# Fitting a nanobody to a strand and helix of a Treponema DUF2493 protein

An exposed β-strand offers backbone hydrogen bonds that almost any sequence could make, so a binder must distinguish itself through its side chains. On this target, a DUF2493 domain-containing protein from Treponema, those side chains face a mixed surface: hydrophobic groups lie among lysines and arginines, with a glutamate nearby.

Target sequence: MAKLLVCGSRSITDSAWIFSQIEQYISEKNLEMSSLVIIEGGAKGVDSVAGNWAQSHGVTVEVHNADWARYGRGAGIRRNEEMVAAADFVLVLWDGSSRGTKNDIDLCRRNFKTFKVVKKLS

Starting nanobody (VHH): EVQLAESGGGLVEPGGSLRLSCAASGRTEGILEMGWGRQAPGKQRELVATITRGGITNYVDSVKGRFTISRDNAKNTVYLQMNSLKPEDTAVYYCNALWQERPYVYHMSWGQGTQVTVSS

Structure prediction before any mutation:
Amino acid sequence: MAKLLVCGSRSITDSAWIFSQIEQYISEKNLEMSSLVIIEGGAKGVDSVAGNWAQSHGVTVEVHNADWARYGRGAGIRRNEEMVAAADFVLVLWDGSSRGTKNDIDLCRRNFKTFKVVKKLS
Amino acid sequence: EVQLAESGGGLVEPGGSLRLSCAASGRTEGILEMGWGRQAPGKQRELVATITRGGITNYVDSVKGRFTISRDNAKNTVYLQMNSLKPEDTAVYYCNALWQERPYVYHMSWGQGTQVTVSS
């Protein structure tokens, strides 16, 4: 069972483009849809669209919302660390400037995760 | 795509030396950085050493002074010279590459790993 983390910038909302990037990466890594889990962080933009993609294709979604009530200021980073640790593959869809997405790329590098980054510039 | 093939692992006594090799093939002109990570039994993967296309190296503190990463650009091959080996260095060693497929599209690829065992 493969777990694919899809993360990225809140500013990216083009669902057709995001769907195409998810489908392309699944194909590139020869992932089996019937046993695939999509991990996403519950944020607007890329996260939410990835969740929608998974639901519309009968793919299991694992959502990791930040627990601000429990962890306060560190909740977002802690959530991102949990997601990266759980993932077998990571797809990052980045506007080129958002700091949260840059932090996810840095986490993937430091944790030696297999990943792909696609920058979408306007 | 970039494919990575590690070699050079084996069994060695404490204090001994090994030299790991990782040959890159495929779209090697896109490689920006290569490196080595390791995973000991029951532990998470950890960075060991990296080297950029320009030759800038980085090491985890536990191997500084003992391990040396180097590259042969003509052969698209990276080496990890491991000296003064300790039982704690026992792990599967994985080569990786950060590479650019095209403008704005980047990948991290892994090799299959090579076992290093330092018997006490």

Residues are numbered sequentially along each chain, not by an antibody scheme. All structures and changes in binding described here come from computation, with no laboratory measurement.

At the start, the binder's CDR3 runs along the target strand, with Y104, Y106 and M108 making backbone hydrogen bonds to target K119, V117 and F115, respectively. Binder E33 forms a salt bridge with R109 on a target helix, and framework residues L47 and W110 rest against F112 in a target loop. Each variant is made from the best design so far and compared with it.

## M108V

Binder M108 lies against target F115 and bonds to its backbone. Replacing it with valine is predicted to be beneficial, and V108 is carried forward.

Valine keeps both interactions, while binder E101 gains a salt bridge with target K116 and binder R45 a hydrogen bond to the backbone of target N111. Compact and β-branched, valine may support the strand conformation better than flexible methionine.

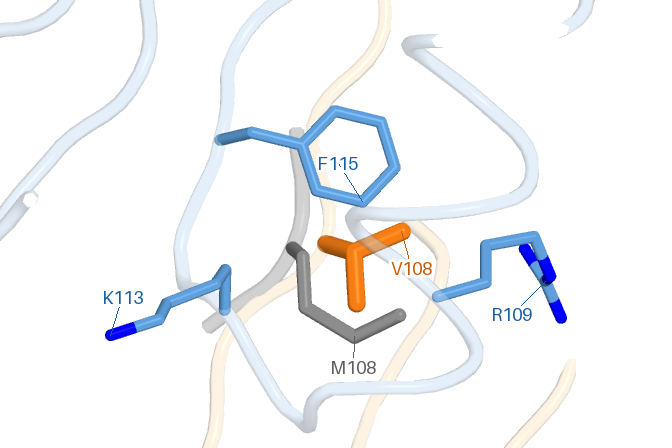
M108V beside target R109, K113 and F115, with the old side chain gray, the new one orange and target residues blue. Dashes in these pictures mark polar contacts in a single prediction; a bond that most other predictions lack is treated as absent in the text.

## V105P

Proline replaces binder V105, which touches target K116 and V118. The modelled interface deteriorates sharply, and valine stays.

No reliable binding pose emerges. Proline lacks an amide hydrogen and restricts the backbone, so it probably disrupts this strand-pairing segment.

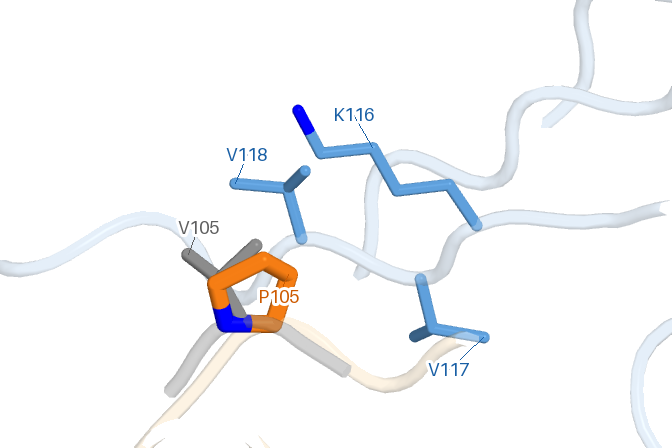
V105P with target K116, V117 and V118.

## Y104D

Binder Y104 bonds to the backbone of target K119 and leans against K119 and L121. With aspartate here the variant ranks higher, becoming the best design so far.

The backbone bond and L121 contact survive, so the ring appears dispensable. A negative charge may suit the lysine-rich surroundings, although no salt bridge from D104 appears. Binder R45 also loses its bond to target N111 and its potentially repulsive approach to target K113.

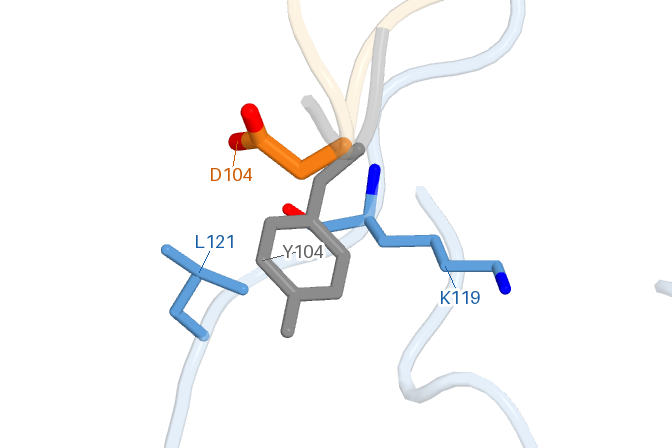
Y104D with target K119 and L121.

## E101R, D104N, H107V and V108I

Binder E101 sits near the like-charged target E28, D104 bonds to target K119, and H107 and V108 touch target K116 and F115. Replacing all four is predicted to be strongly deleterious, and none of the replacements is kept.

The model cannot place this variant with confidence. Losing two acids and adding an arginine may be unfavorable beside a basic strand, but no single replacement can be blamed.

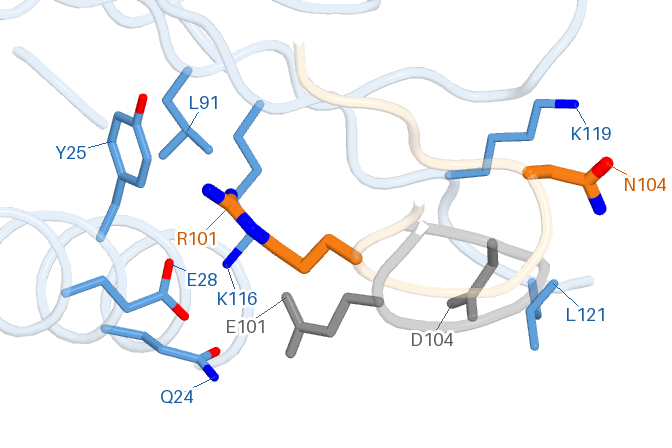
D104N and E101R, laid onto the earlier design's pose, near target E28, K116, K119 and L121.

## Q100E, D104Y, H107N and V108Y

Binder Q100 has no stable target contact, while D104, H107 and V108 meet target K119, K116 and F115. This combination ranks lower and is set aside.

E100 stays clear of the target, N107 and Y108 keep their predecessors' contacts, and Y104 again lies against K119. Binder R102 now approaches the similarly charged target K116. Undoing the earlier Y104D gain plausibly contributes to the loss.

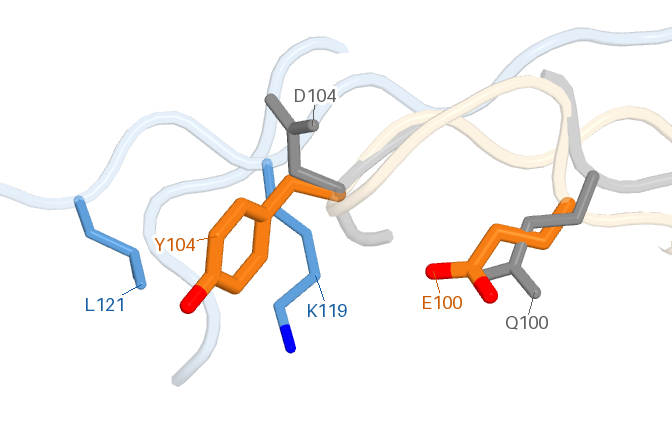
D104Y and Q100E with target K119 and L121.

## E101K

This replacement reverses the charge of binder E101, next to target E28. The variant ranks far lower, so glutamate remains.

There is no dependable pose to inspect. Lysine might seem a natural partner for E28, but target K116 is also close and formed a salt bridge with E101 in the M108V model. The wider positive environment may matter more than one acidic neighbor.

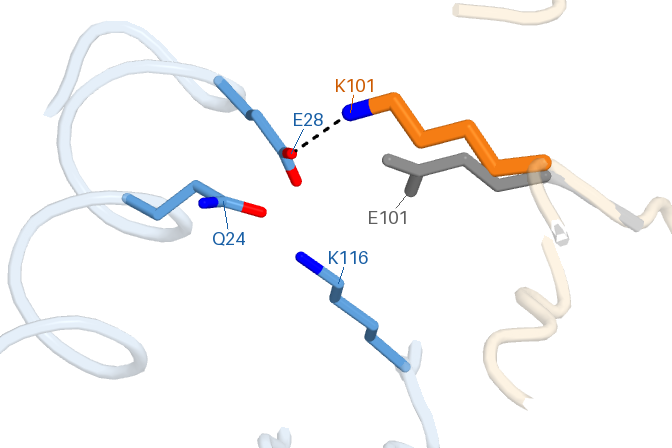
E101K with target Q24, E28 and K116.

## E101Y, Y106H, V108L and S109T

Binder E101 neighbors target E28, Y106 and V108 rest on target V117 and F115, and S109 only grazes target K29 and T114. Together, the replacements are predicted to be very deleterious and are dropped.

Y101 finds no lasting partner, and H106 keeps its backbone bond but loses side-chain packing with V117. L108 reaches target R109 as well as F115, while T109 just brushes T114. The lost acid and lost packing are both possible causes.

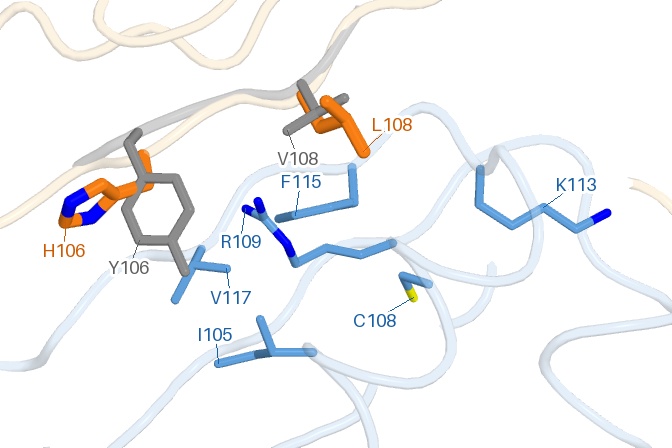
V108L and Y106H with target I105, R109, F115 and V117.

## Y106W

Binder Y106 touches target V117 and pairs with its backbone. Tryptophan here is predicted to be neutral, and tyrosine is retained.

The larger ring preserves those interactions and extends to target I105 and F115. There is evidently room for it in the model, but the extra contact brings no clear gain.

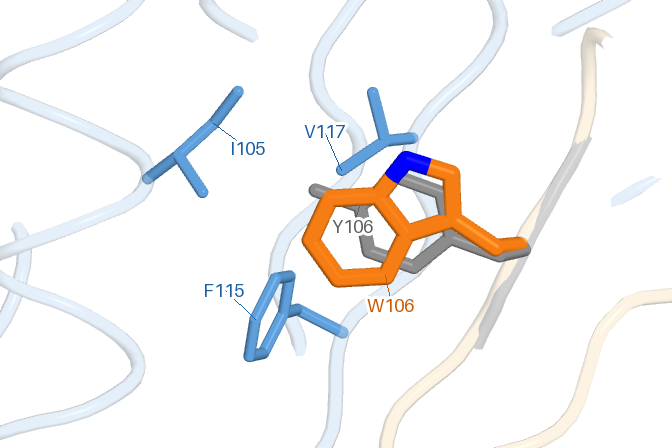
Y106W with target I105, F115 and V117.

## V105L, Y106M, H107Y and V108A

These consecutive binder residues line the target strand: V105 meets K116 and V118, Y106 meets V117, H107 meets K116, and V108 meets F115. With all four replaced, the modelled interface deteriorates greatly, and the best design so far stands.

Y107 gains a hydrogen bond to target E28, but L105 no longer reaches V118 and binder W110 loses a bond to target T114. Removing both β-branched valines may make the strand less well organized.

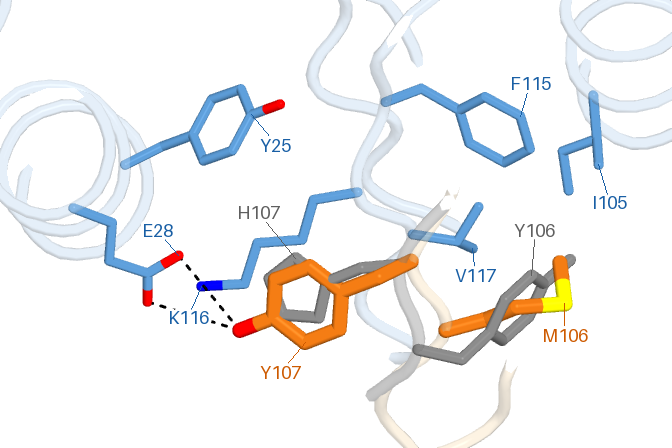
Y106M and H107Y with target E28, K116 and V117.

## L98F, Q100E, Y106R and H107E

Binder L98 and Q100 make no consistent target contact, whereas Y106 touches target V117 and H107 touches target K116. The modelled interface improves, and all four replacements are carried forward.

F98 settles against target I105, R109, F115 and V117, spanning helix and strand. R106 preserves the V117 interactions, E107 lies against K116 despite nearby target E28, and E100 remains out of contact. Binder N96 gains a hydrogen bond to target R109, and binder L47 reaches target R110. The new aromatic packing is an attractive explanation, though its contribution is not isolated.

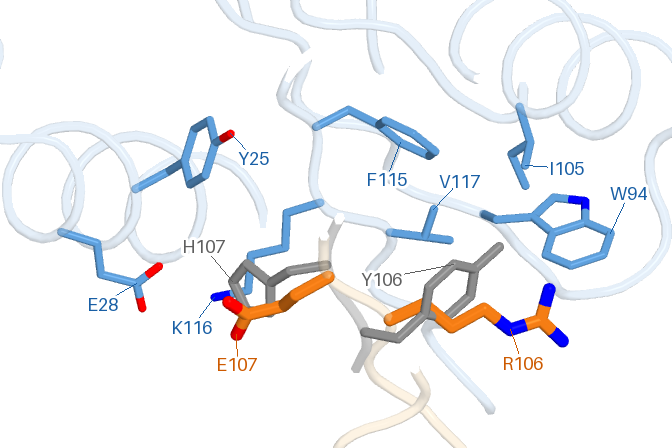
Y106R and H107E with target E28, F115, K116 and V117.

## V108F

Phenylalanine replaces binder V108, which rests against target F115. The effect is predicted to be severely deleterious, so valine is kept.

F108 touches target F112 and F115 and bonds to the F115 backbone. However, binder F98 loses target I105, N96 loses its bond to target R109, and L47 loses target R110. The ring may gain local contact at the expense of the fit against the helix.

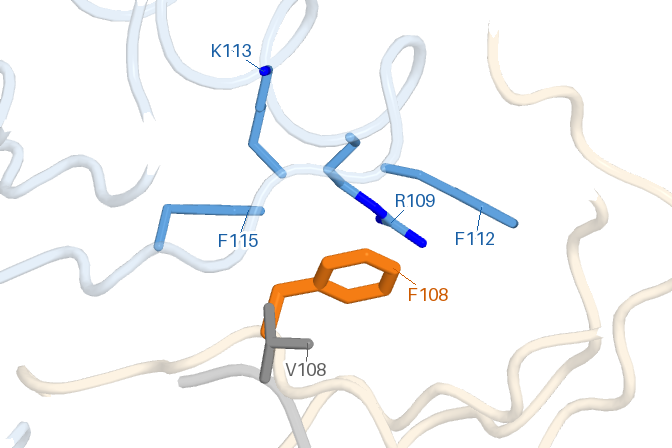
V108F with target R109, F112, K113 and F115.

## G35D, F98Y, V105L and R106G

Binder G35, in CDR1, skims target R109 and F112. F98 covers the patch between helix and strand, V105 touches target K116, and R106 touches target V117. This variant ranks much lower and is discarded.

D35 contacts F112 without forming a salt bridge to R109, and L105 still meets K116. Y98 loses target I105, while G106 retains only its backbone bond. Reduced packing and glycine's flexibility could both contribute.

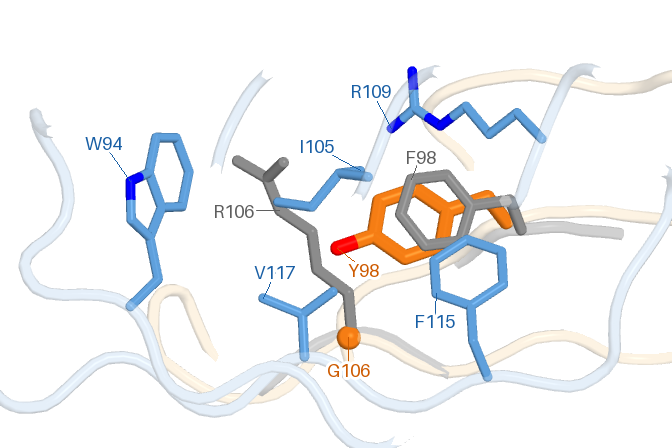
F98Y and R106G with target I105, R109, F115 and V117.

## T50H, R106W, E107W and V108M

Binder T50, in CDR2, makes marginal contact with target R109, while R106, E107 and V108 lie against target V117, K116 and F115. The replacements are predicted to be deleterious as a group and are not adopted.

H50 has no steady partner and M108 keeps F115. W106 extends to target K119, and W107 spreads over target Y25, E28, K29 and K116. Yet binder F98 loses target I105 and N96 loses target R109 and F112, suggesting that added bulk disturbs the fit elsewhere.

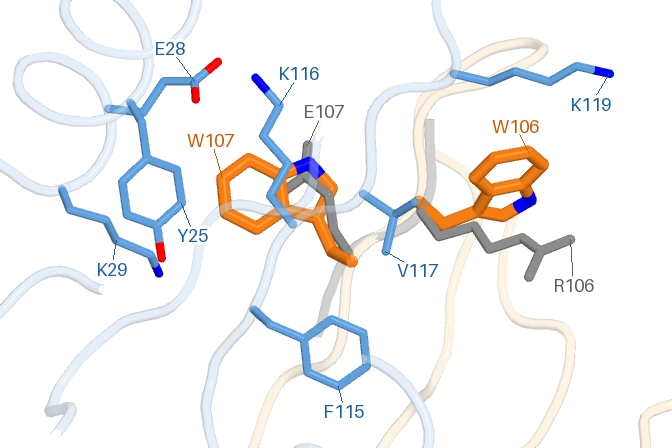
R106W and E107W with target Y25, E28, K29, K116, V117 and K119.

## V108L

Binder V108, against target F115, now becomes leucine with no other replacement. The variant ranks far lower, and V108 stays.

Its pose is too uncertain to interpret. Leucine is only one carbon larger but branches farther from the backbone, so shape, and not just hydrophobicity, seems to matter here.

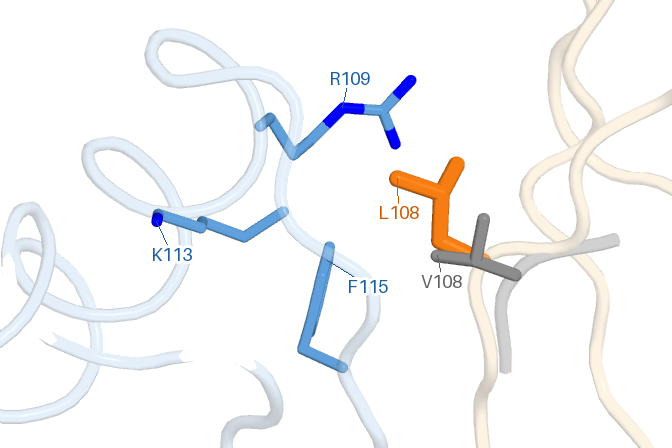
V108L with target R109, K113 and F115.

## F98L, R106Y, E107H and V108Y

Three replacements restore starting residues: at F98, which spans the target helix and strand, and at R106 and E107, which touch target V117 and K116. The fourth puts tyrosine at V108, beside target F115. The modelled interface deteriorates, and the variant is not kept.

Y106, H107 and Y108 maintain the strand contacts, but L98 no longer engages the target, and the helix contacts of binder N96 and L47 disappear. This fits a role for F98, although Y108 could also be responsible.

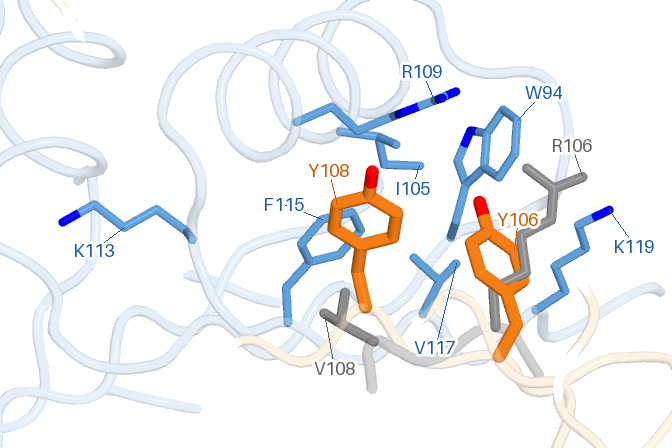
R106Y and V108Y with target I105, R109, F115 and V117.

## V108A

Alanine shortens binder V108, the neighbor of target F115. This is predicted to be deleterious, leaving the best design so far unchanged.

A108 touches F115 and bonds to its backbone, but the binder again loses the links from N96 to target R109 and from L47 to target R110. Since smaller and larger residues both rank lower, valine may set a favorable spacing between the proteins.

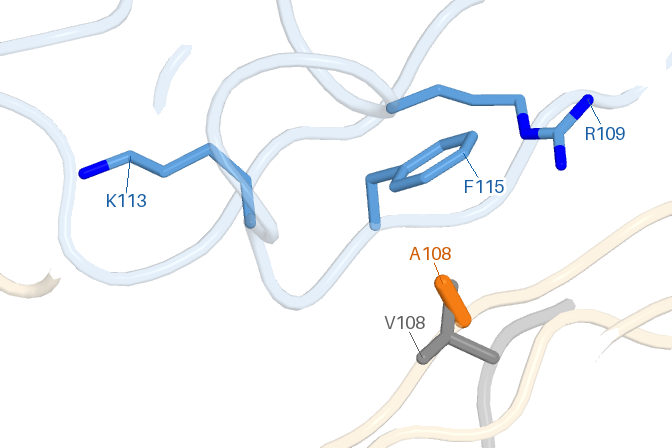
V108A with target R109, K113 and F115.

## V105T

Threonine exchanges a methyl group for a hydroxyl at binder V105, which touches target K116. The variant ranks lower, and valine is retained.

T105 still touches K116, and salt bridges appear from binder E33 to target R110 and from binder E107 to K116. These contacts do not explain the decline, though burying a hydroxyl may carry a cost.

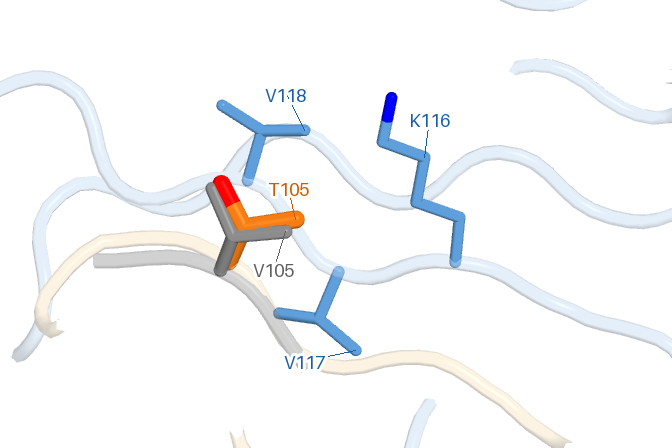
V105T with target K116, V117 and V118.

## What this target asks of a binder

The best design overall carries L98F, Q100E, Y104D, Y106R, H107E and M108V. It ranks far above the start, with a confidently predicted interface.

Final sequence: EVQLAESGGGLVEPGGSLRLSCAASGRTEGILEMGWGRQAPGKQRELVATITRGGITNYVDSVKGRFTISRDNAKNTVYLQMNSLKPEDTAVYYCNAFWEERPDVREVSWGQGTQVTVSS

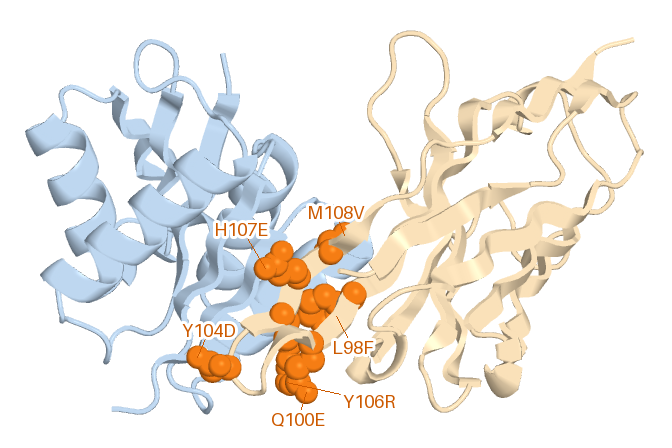
The final complex, with the target pale blue, the binder pale orange and side chains that differ from the start shown as orange spheres.

The predictions favor a CDR3 that pairs with the target strand while also engaging the helix. Binder D104 and R106 bond to the backbones of target K119 and V117. F98 lies against target I105, R109, F115 and V117, while E33 and N96 make polar contacts with R109. Framework R45, L47 and W110 surround target F112, although their identities were never varied.

Valine is favored at binder positions 105 and 108, and aspartate over tyrosine at 104. Position 106 accommodates tyrosine, tryptophan or arginine, all large enough to reach target V117. Support for F98, E100, R106 and E107 comes from their joint introduction, so their separate merits remain uncertain.

The predictions argue against proline in the pairing strand, a positive charge at binder position 101, and either enlarging or shrinking V108. Added contacts alone are a poor guide here, especially when they come at the expense of those with the target helix.